Fitting a Helical Minibinder to a PAS Domain

A surface that mixes hydrocarbon with charge poses a problem for any binder: it must cover the nonpolar side chains without stranding polar groups away from water. The site on this PAS domain-containing protein from Thalassobaculum was such a surface, with leucines and isoleucines lying near several arginines and a glutamate. All structures and binding changes described here were computed, and none was measured in the laboratory.

Target sequence: MGDDVTDGEVTEEWTGPRHVVLERIGHAPRCAALLDIWKAARVGNVMAARSALDPIILAKAGLLPFVWVLERDAGGACFYRLIGESIRRNFNMPMRGRYVHEIFDQDMSRLISSRCERILSEAEIMFTSGRVYRDGKAVYYARRLVLPLRDEDGTARFLIGTVDQSEMGRDTNRVDNPRFTNDFVAFVGVESI

Starting 63-residue minibinder: MKLTKEERKEEYLFLKGFLLDLVRFFNSKELEEYFIENADKLLKGQEEKYRKEFIREIREVLK

Backbone model:
């Protein structure tokens, strides 16, 4: 038992028009800003390189406390290369340098890892929304954008993400470990944006 | 909110680590200089010795 959170993820993926995804991103201010900065870093409609992404613009936009970066290592496992203070506080635990499987339970780790692999290998962006849990309690509703980045050798190696969050007030569900729900999930090819 | 001296040090250490990691990840001299120029704002409420330590350390990241 215990895969109920993950069972609906694949079947609930948005299959409708791309412009709906872009509209949802546009209503999430930090996600919209990160997308714009990432798009400006591209040469053509291909995945942005880490070296072309302008960190000064990120800093001036106030994004840095709200970004995270996962790096995929040679074995295919992802770890938190960067974790913004606001993101770390949402989980209230050490995250920097730790692997996804060291932080999340097995079902959530498989989901996150499969999404990381898809985003990098298929060259897609991902936009999701759902509830975030900390210390067994739902803390807020989050809209998340995840974007792939190439390393200097051209390898798709990093995922940079940000979040727009709303307070939920009262916790109505309990979980024993850090989790997300997936009320909306969409992937969009980088070449189509 | 008032933090203990120990809690303020822990916040400093986390923030310093994060800012150094950003400079390393982006390999950006411009970001390094930006953090130096904005150290007072970034480390608001921290002891002067921590600001001096931060500036000293961040200058070493991209040597």
């Amino acid at each position: 038992m215990g895969d109920d959170v993950t069972d609906g993820e694949v079947t609930e993926e948005w299959t409708g028009p791309r412009h709906v995804v872009l509209e949802r991103i546009g209503h999430a201010p930090r996600c919209a800003a990160l997308l714009d900065i990432w798009k400006a870093a591209r040469v053509g409609n291909v995945m942005a390189a880490r070296s072309a992404l302008d960190p000064i613009i990120l800093a001036k936009a106030g994004l840095l406390p709200f970004v995270w970066v996962l790096e995929r290592d040679a074995g295919g496992a992802c770890f938190y290369r960067l974790i913004g203070e606001s993101i770390r506080r949402n989980f209230n635990m050490p995250m920097r340098g730790r692997y996804v499987h060291e932080i999340f339970d097995q079902d959530m780790s498989r989901l996150i890892s499969s999404r990381c692999e898809r985003i990098l290998s298929e060259a897609e962006i991902m936009f999701t929304s759902g509830r975030v849990y900390r210390d067994g309690k739902a803390v807020y509703y989050a809209r998340r954008l995840v974007l792939p980045l190439r390393d200097e050798d051209g390898t798709a190696r990093f995922l940079i993400g940000t979040v727009d969050q709303s307070e939920m007030g009262r916790d109505t569900n309990r979980v024993d470990n850090p989790r997300f729900t997936n009320d909306f999930v969409a992937f969009v090819g980088v070449e189509s944006i | 909110m008032k933090l203990t001296k120990e809690e303020r040090k822990e916040e400093y250490l986390f923030l310093k680590g994060f800012l150094l990691d950003l400079v390393r990840f982006f390999n950006s001299k411009e970001l390094e200089e930006y953090f130096i120029e904005n150290a007072d704002k970034l480390l608001k409420g921290q002891e002067e010795k921590y600001r001096k330590e931060f500036i000293r350390e961040i200058r070493e990241v991209l040597k």

The binder's first helix set Phe14, Phe18, Asp21, Leu22, Phe25 and Phe26 against the target, and its second contributed Glu30, Leu31, Tyr34 and Phe35. Each variant was compared with its parent, the best design up to that point. All mutations were in the binder.

The Phe18Tyr/Phe35Ser variant had a far lower predicted affinity than its parent. Both phenylalanines had rested on the target's Leu64. Tyr18 kept contact with target Ile83 and Gly84 but traded the Leu64 packing for a hydrogen bond to that residue's backbone, while Ser35 made no lasting contact. Uncovering the leucine may have been costly, although neither mutation was tested alone.

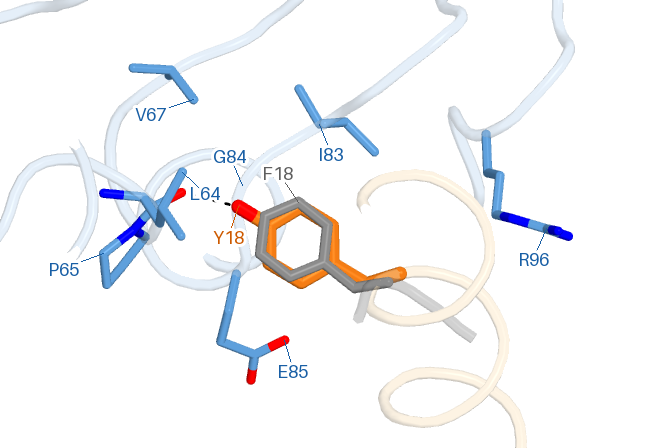
Phe18Tyr near target Leu64, Ile83 and Gly84, with the old side chain gray, the new one orange and the target's residues blue. Dashes in these pictures mark polar contacts in a single prediction; some don't hold up in repeat predictions, and the text doesn't count them.

For Phe25Tyr, the binding prediction was a large loss. Phe25 had packed among the target's Arg50, Val69, Arg81, Leu82 and Phe158. Tyrosine preserved most of this, including a backbone hydrogen bond to Arg50, but lost Phe158. The pocket probably accommodated the added hydroxyl poorly, since burying such a group costs its hydrogen bonds to water.

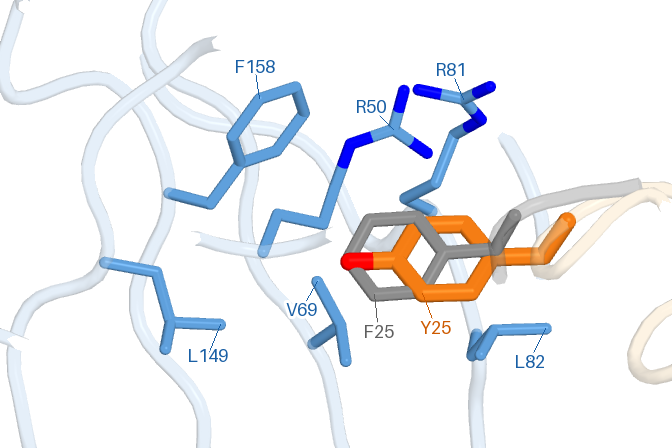
Phe25Tyr among target Arg50, Val69, Arg81, Leu82, Leu149 and Phe158.

The modelled interaction of Glu30Ala kept about the strength of the parent's. Glu30 had lain against target Ile56, close to the like charge of Asp54. Alanine removed that charge but only grazed Ile56, so the two effects either cancelled or were both small.

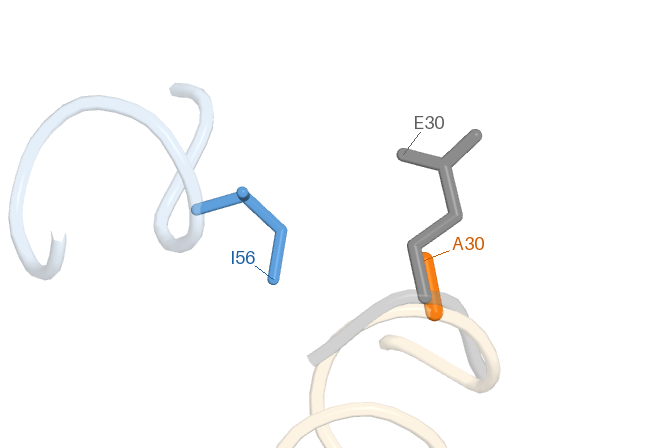
Glu30Ala beside target Ile56.

The computed affinity of Phe14His/Leu42Tyr was higher, and this variant became the parent. Phe14 had contacted target Glu85 and Arg88, whereas histidine lay against Arg88 alone. Leu42 had made no steady contact, and Tyr42 just brushed target Ala59 and Leu64. A smaller, polar ring may have suited the charged surroundings of position 14, but the gain could not be assigned to either mutation.

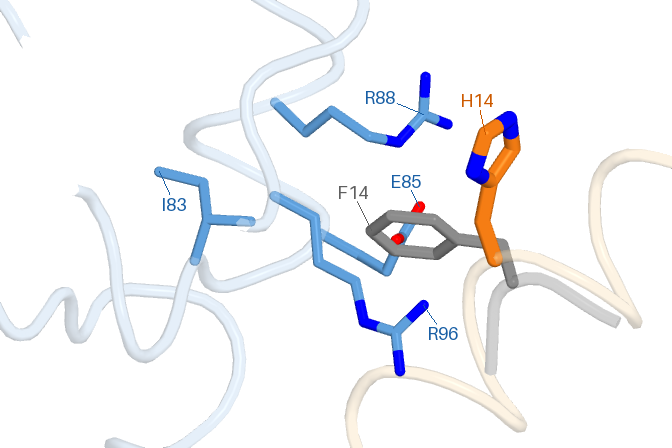
Phe14His near target Ile83, Glu85, Arg88 and Arg96.

The prediction for Asp21Lys was a loss of binding. Asp21 had formed a salt bridge with target Arg96. Lysine still lay along the arginine but placed positive charge beside positive charge, which most likely turned an attraction into a repulsion.

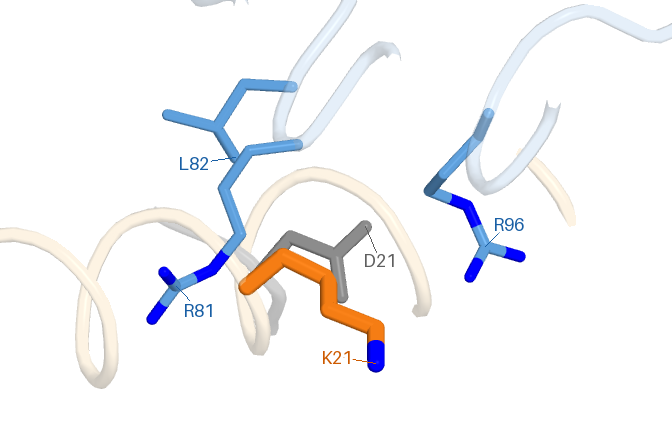
Asp21Lys near target Arg81, Leu82 and Arg96.

Glu11Arg left the modelled interaction about as strong as before. In this parent Glu11 scarcely reached target Arg89, so the reversal had little to disrupt. The new arginine came near the like charge of Arg89 without evident penalty.

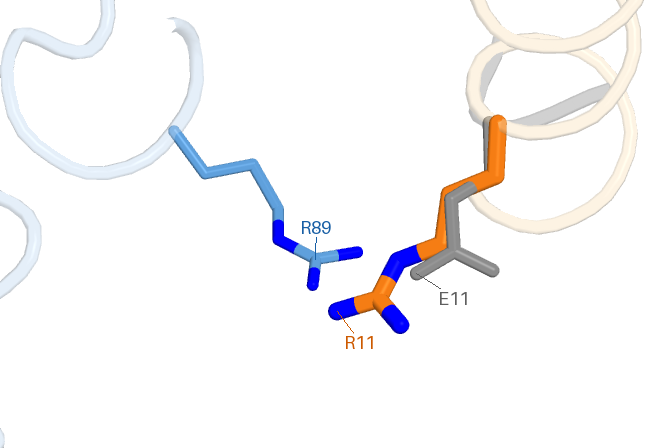
Glu11Arg beside target Arg89.

The expected affinity of His14Asn/Tyr50Glu was essentially the parent's. Asparagine lay against target Arg88 as histidine had, suggesting that this contact needed no ring. Binder position 50, in the third helix, had no regular contact with the target as either residue.

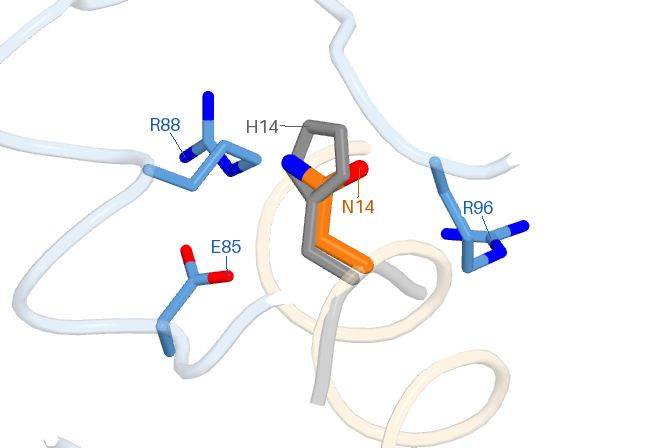
His14Asn near target Glu85, Arg88 and Arg96.

For Asp21Trp/Leu31Tyr, the binding prediction was a severe loss. Asp21 had supplied the salt bridge to target Arg96, and Leu31 had fitted against target Pro55 and Ile56. The variant could not be placed reliably on the target, so its contacts were unknown. The missing charge or the bulk of either ring could have been responsible.

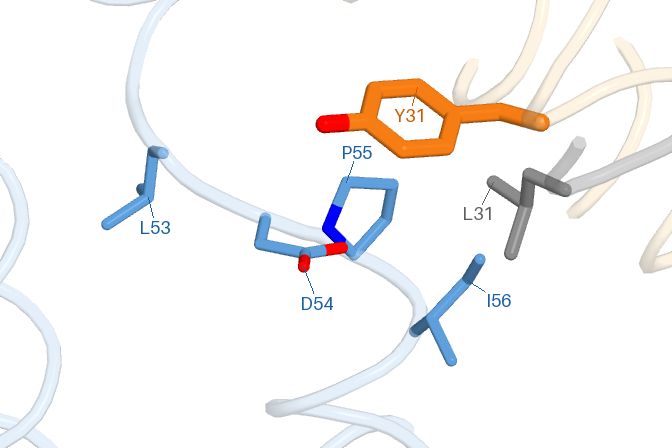
Leu31Tyr near target Leu53, Asp54, Pro55 and Ile56.

The computed interaction of Gly17Ser held roughly steady. Glycine had made only glancing contact with target Arg96, and serine packed against it. There was apparently room for a small side chain, but no clear benefit in supplying one.

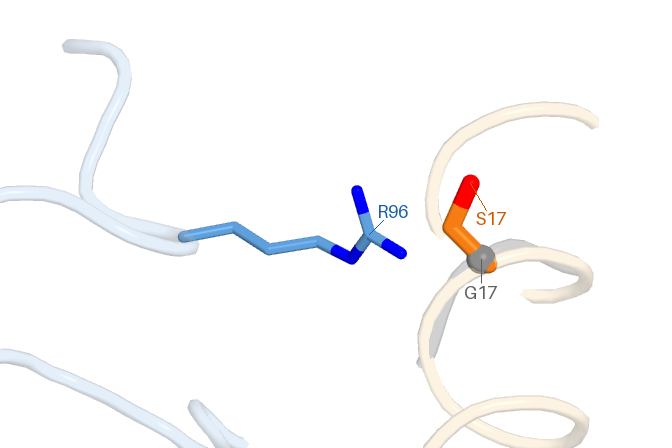
Gly17Ser beside target Arg96.

Phe18Asn had a higher predicted affinity and was carried forward as the new parent. Phe18 had covered target Leu64, Leu82, Ile83 and Gly84. Asparagine gave up this packing and hydrogen-bonded to the backbone of Ile83, while the binder's Leu22 and Phe35 remained on Leu64. Along the first helix, Leu15 now met target Glu85, and Glu11, though near that like charge, formed salt bridges with Arg88 and Arg89. The smaller residue may have let this end of the helix settle more favorably.

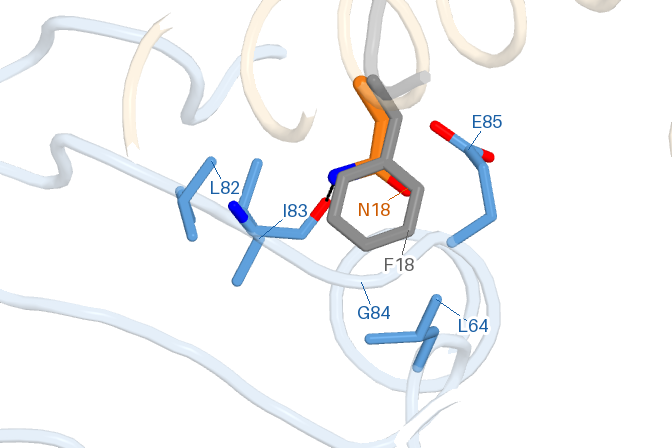
Phe18Asn among target Leu64, Leu82, Ile83, Gly84 and Glu85.

No appreciable change in binding was predicted for His14Asn/Glu47Asp. Asn14 again kept the contact with target Arg88, and the binder's loop position 47 stayed off the interface. Leu15 lost its contact with target Glu85, and Gly17 lost a backbone hydrogen bond to Arg96, but so did Arg24 its unfavorable closeness to that arginine.

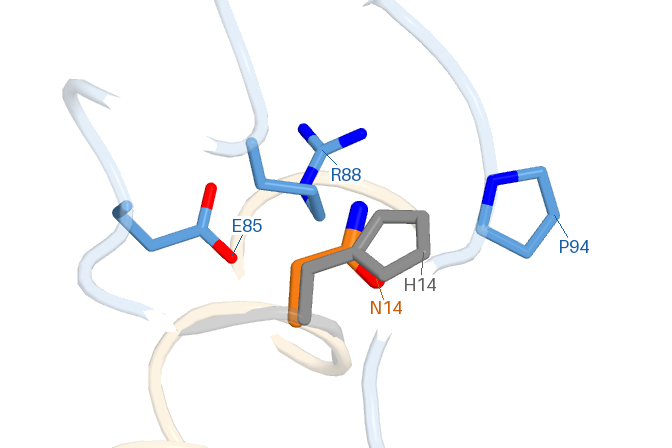
His14Asn near target Glu85, Arg88 and Pro94.

The modelled interaction of His14Asn/Leu15Gln was about as strong as the parent's. Asn14 stayed on target Arg88, while Gln15 only skimmed Glu85, where leucine had packed. The hydrogen bond from Asn18 to target Ile83 also disappeared, so that bond alone was unlikely to explain the advantage of Phe18Asn.

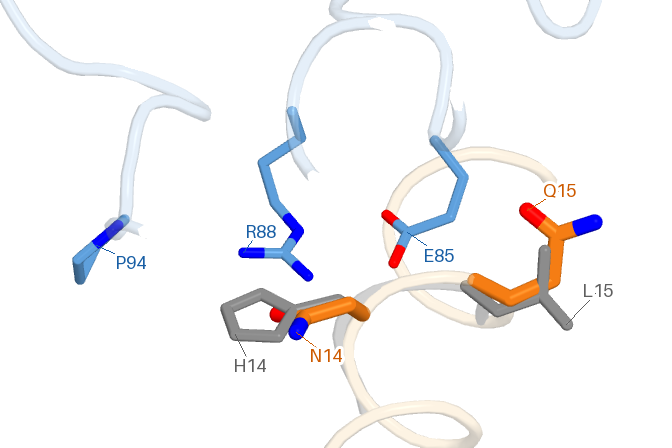
His14Asn and Leu15Gln near target Glu85, Arg88 and Pro94.

The computed affinity of His14Asn/Glu30Lys was likewise little changed. Asn14 retained target Arg88, and Lys30 rested on Ile56 as glutamate had. Taken with the earlier alanine, this suggested that charge mattered little at position 30.

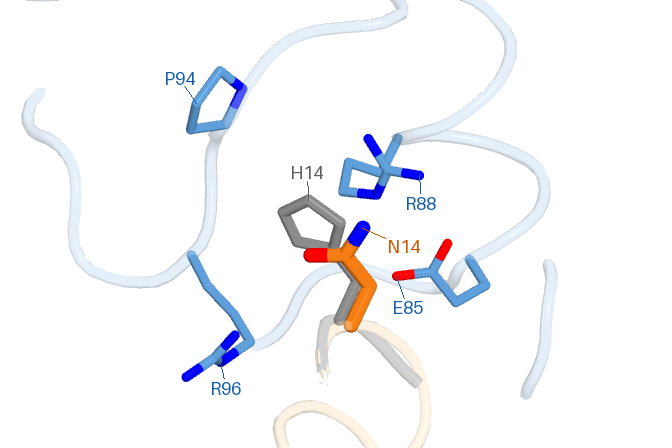
His14Asn near target Glu85, Arg88, Pro94 and Arg96.

The prediction for Glu11Leu/Leu19Phe was a steep loss of binding. Leucine could not replace the salt bridges from Glu11 to target Arg88 and Arg89. Leu19 had no steady target contact, but a larger residue there might have disturbed the binder's own packing. No dependable bound arrangement emerged to distinguish these explanations.

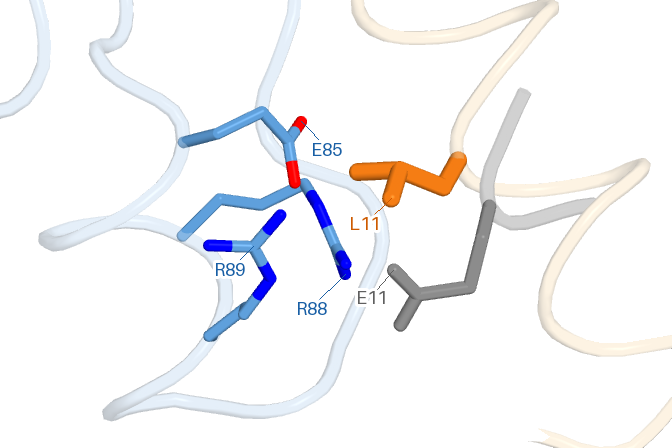
Glu11Leu, laid onto the parent's pose, near target Glu85, Arg88 and Arg89.

The modelled interaction of Tyr12Leu/Leu20Val was much weaker. Neither position held a target contact before or after. Leu15 left target Glu85 and Gly17 lost its bond to Arg96, but the same losses had been tolerated in His14Asn/Glu47Asp, so the contacts did not explain the result. An effect on the fold was possible, as valine favors helices less than leucine does.

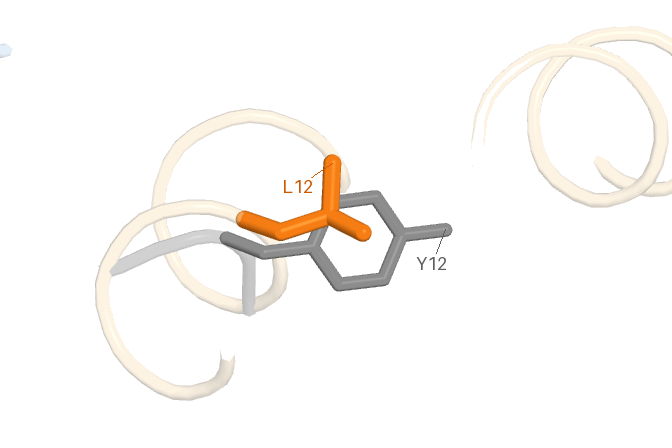
Tyr12Leu, with no target residue close enough to be drawn.

Glu11Leu/His14Asn had a lower expected affinity than the parent. Asn14 kept target Arg88, but Leu11 lost the salt bridges and hardly reached Glu85, and the Gly17 bond to Arg96 was absent. Because His14Asn had been tolerated in other combinations, removal of the glutamate was the likelier cause. Its charge seemed to matter now that it engaged the arginines, as it had not when Glu11Arg was tried.

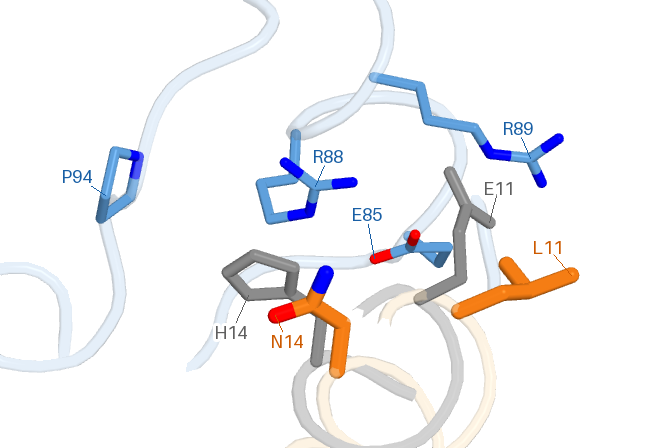
Glu11Leu and His14Asn near target Glu85, Arg88, Arg89 and Pro94.

For Glu11Phe/Asn18Phe, the binding prediction was a loss. Phe11 made only a passing contact with target Arg89 in place of the salt bridges. Phe18 returned to target Leu64, Ile83 and Gly84 without the backbone hydrogen bond, and Leu15 left Glu85. The result agreed with earlier evidence at both positions, though their contributions could not be separated.

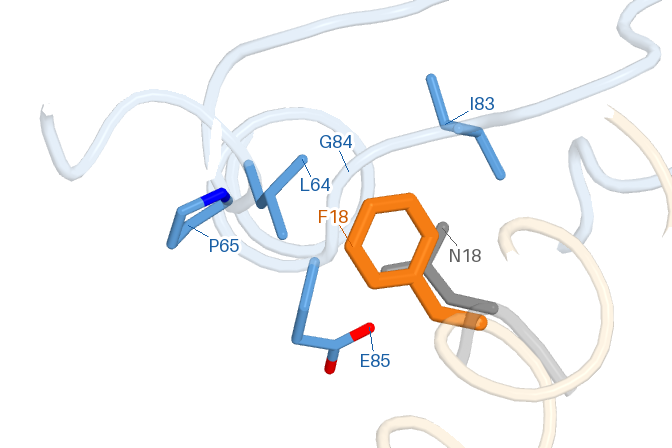
Asn18Phe among target Leu64, Pro65, Ile83, Gly84 and Glu85.

The best design overall therefore carried Phe14His, Phe18Asn and Leu42Tyr. It was predicted to bind far better than the starting design, with a confidently modelled interface.

Final sequence: MKLTKEERKEEYLHLKGNLLDLVRFFNSKELEEYFIENADKYLKGQEEKYRKEFIREIREVLK

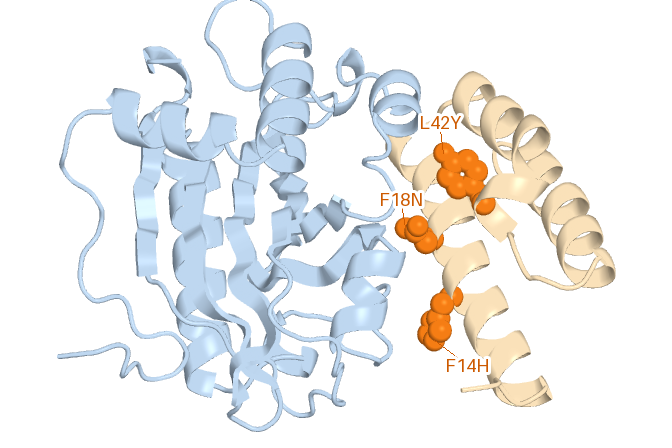
The final complex, with the target pale blue, the binder pale orange and the side chains that differ from the start shown as orange spheres.

The predictions favored a binder with a nonpolar patch and a polar flank. The patch included Phe25, without a hydroxyl, in the pocket formed by target Val69, Leu82 and Phe158. Around it, Leu22 and Phe35 covered target Leu64, while Phe26, Leu31 and Tyr34 covered the stretch from Leu53 to Ala59, although none of these was varied alone. On the flank, the predictions favored acidic residues at binder position 21, facing target Arg96, and at position 11 once it reached Arg88 and Arg89. Position 18 did better with a small amide than with phenylalanine, position 14 accepted histidine or asparagine, and position 30 was permissive. The changes to avoid were a positive charge opposite Arg96, hydrophobic replacements for the salt-bridging acids, and any substitution assumed to be harmless merely because it lay away from the target.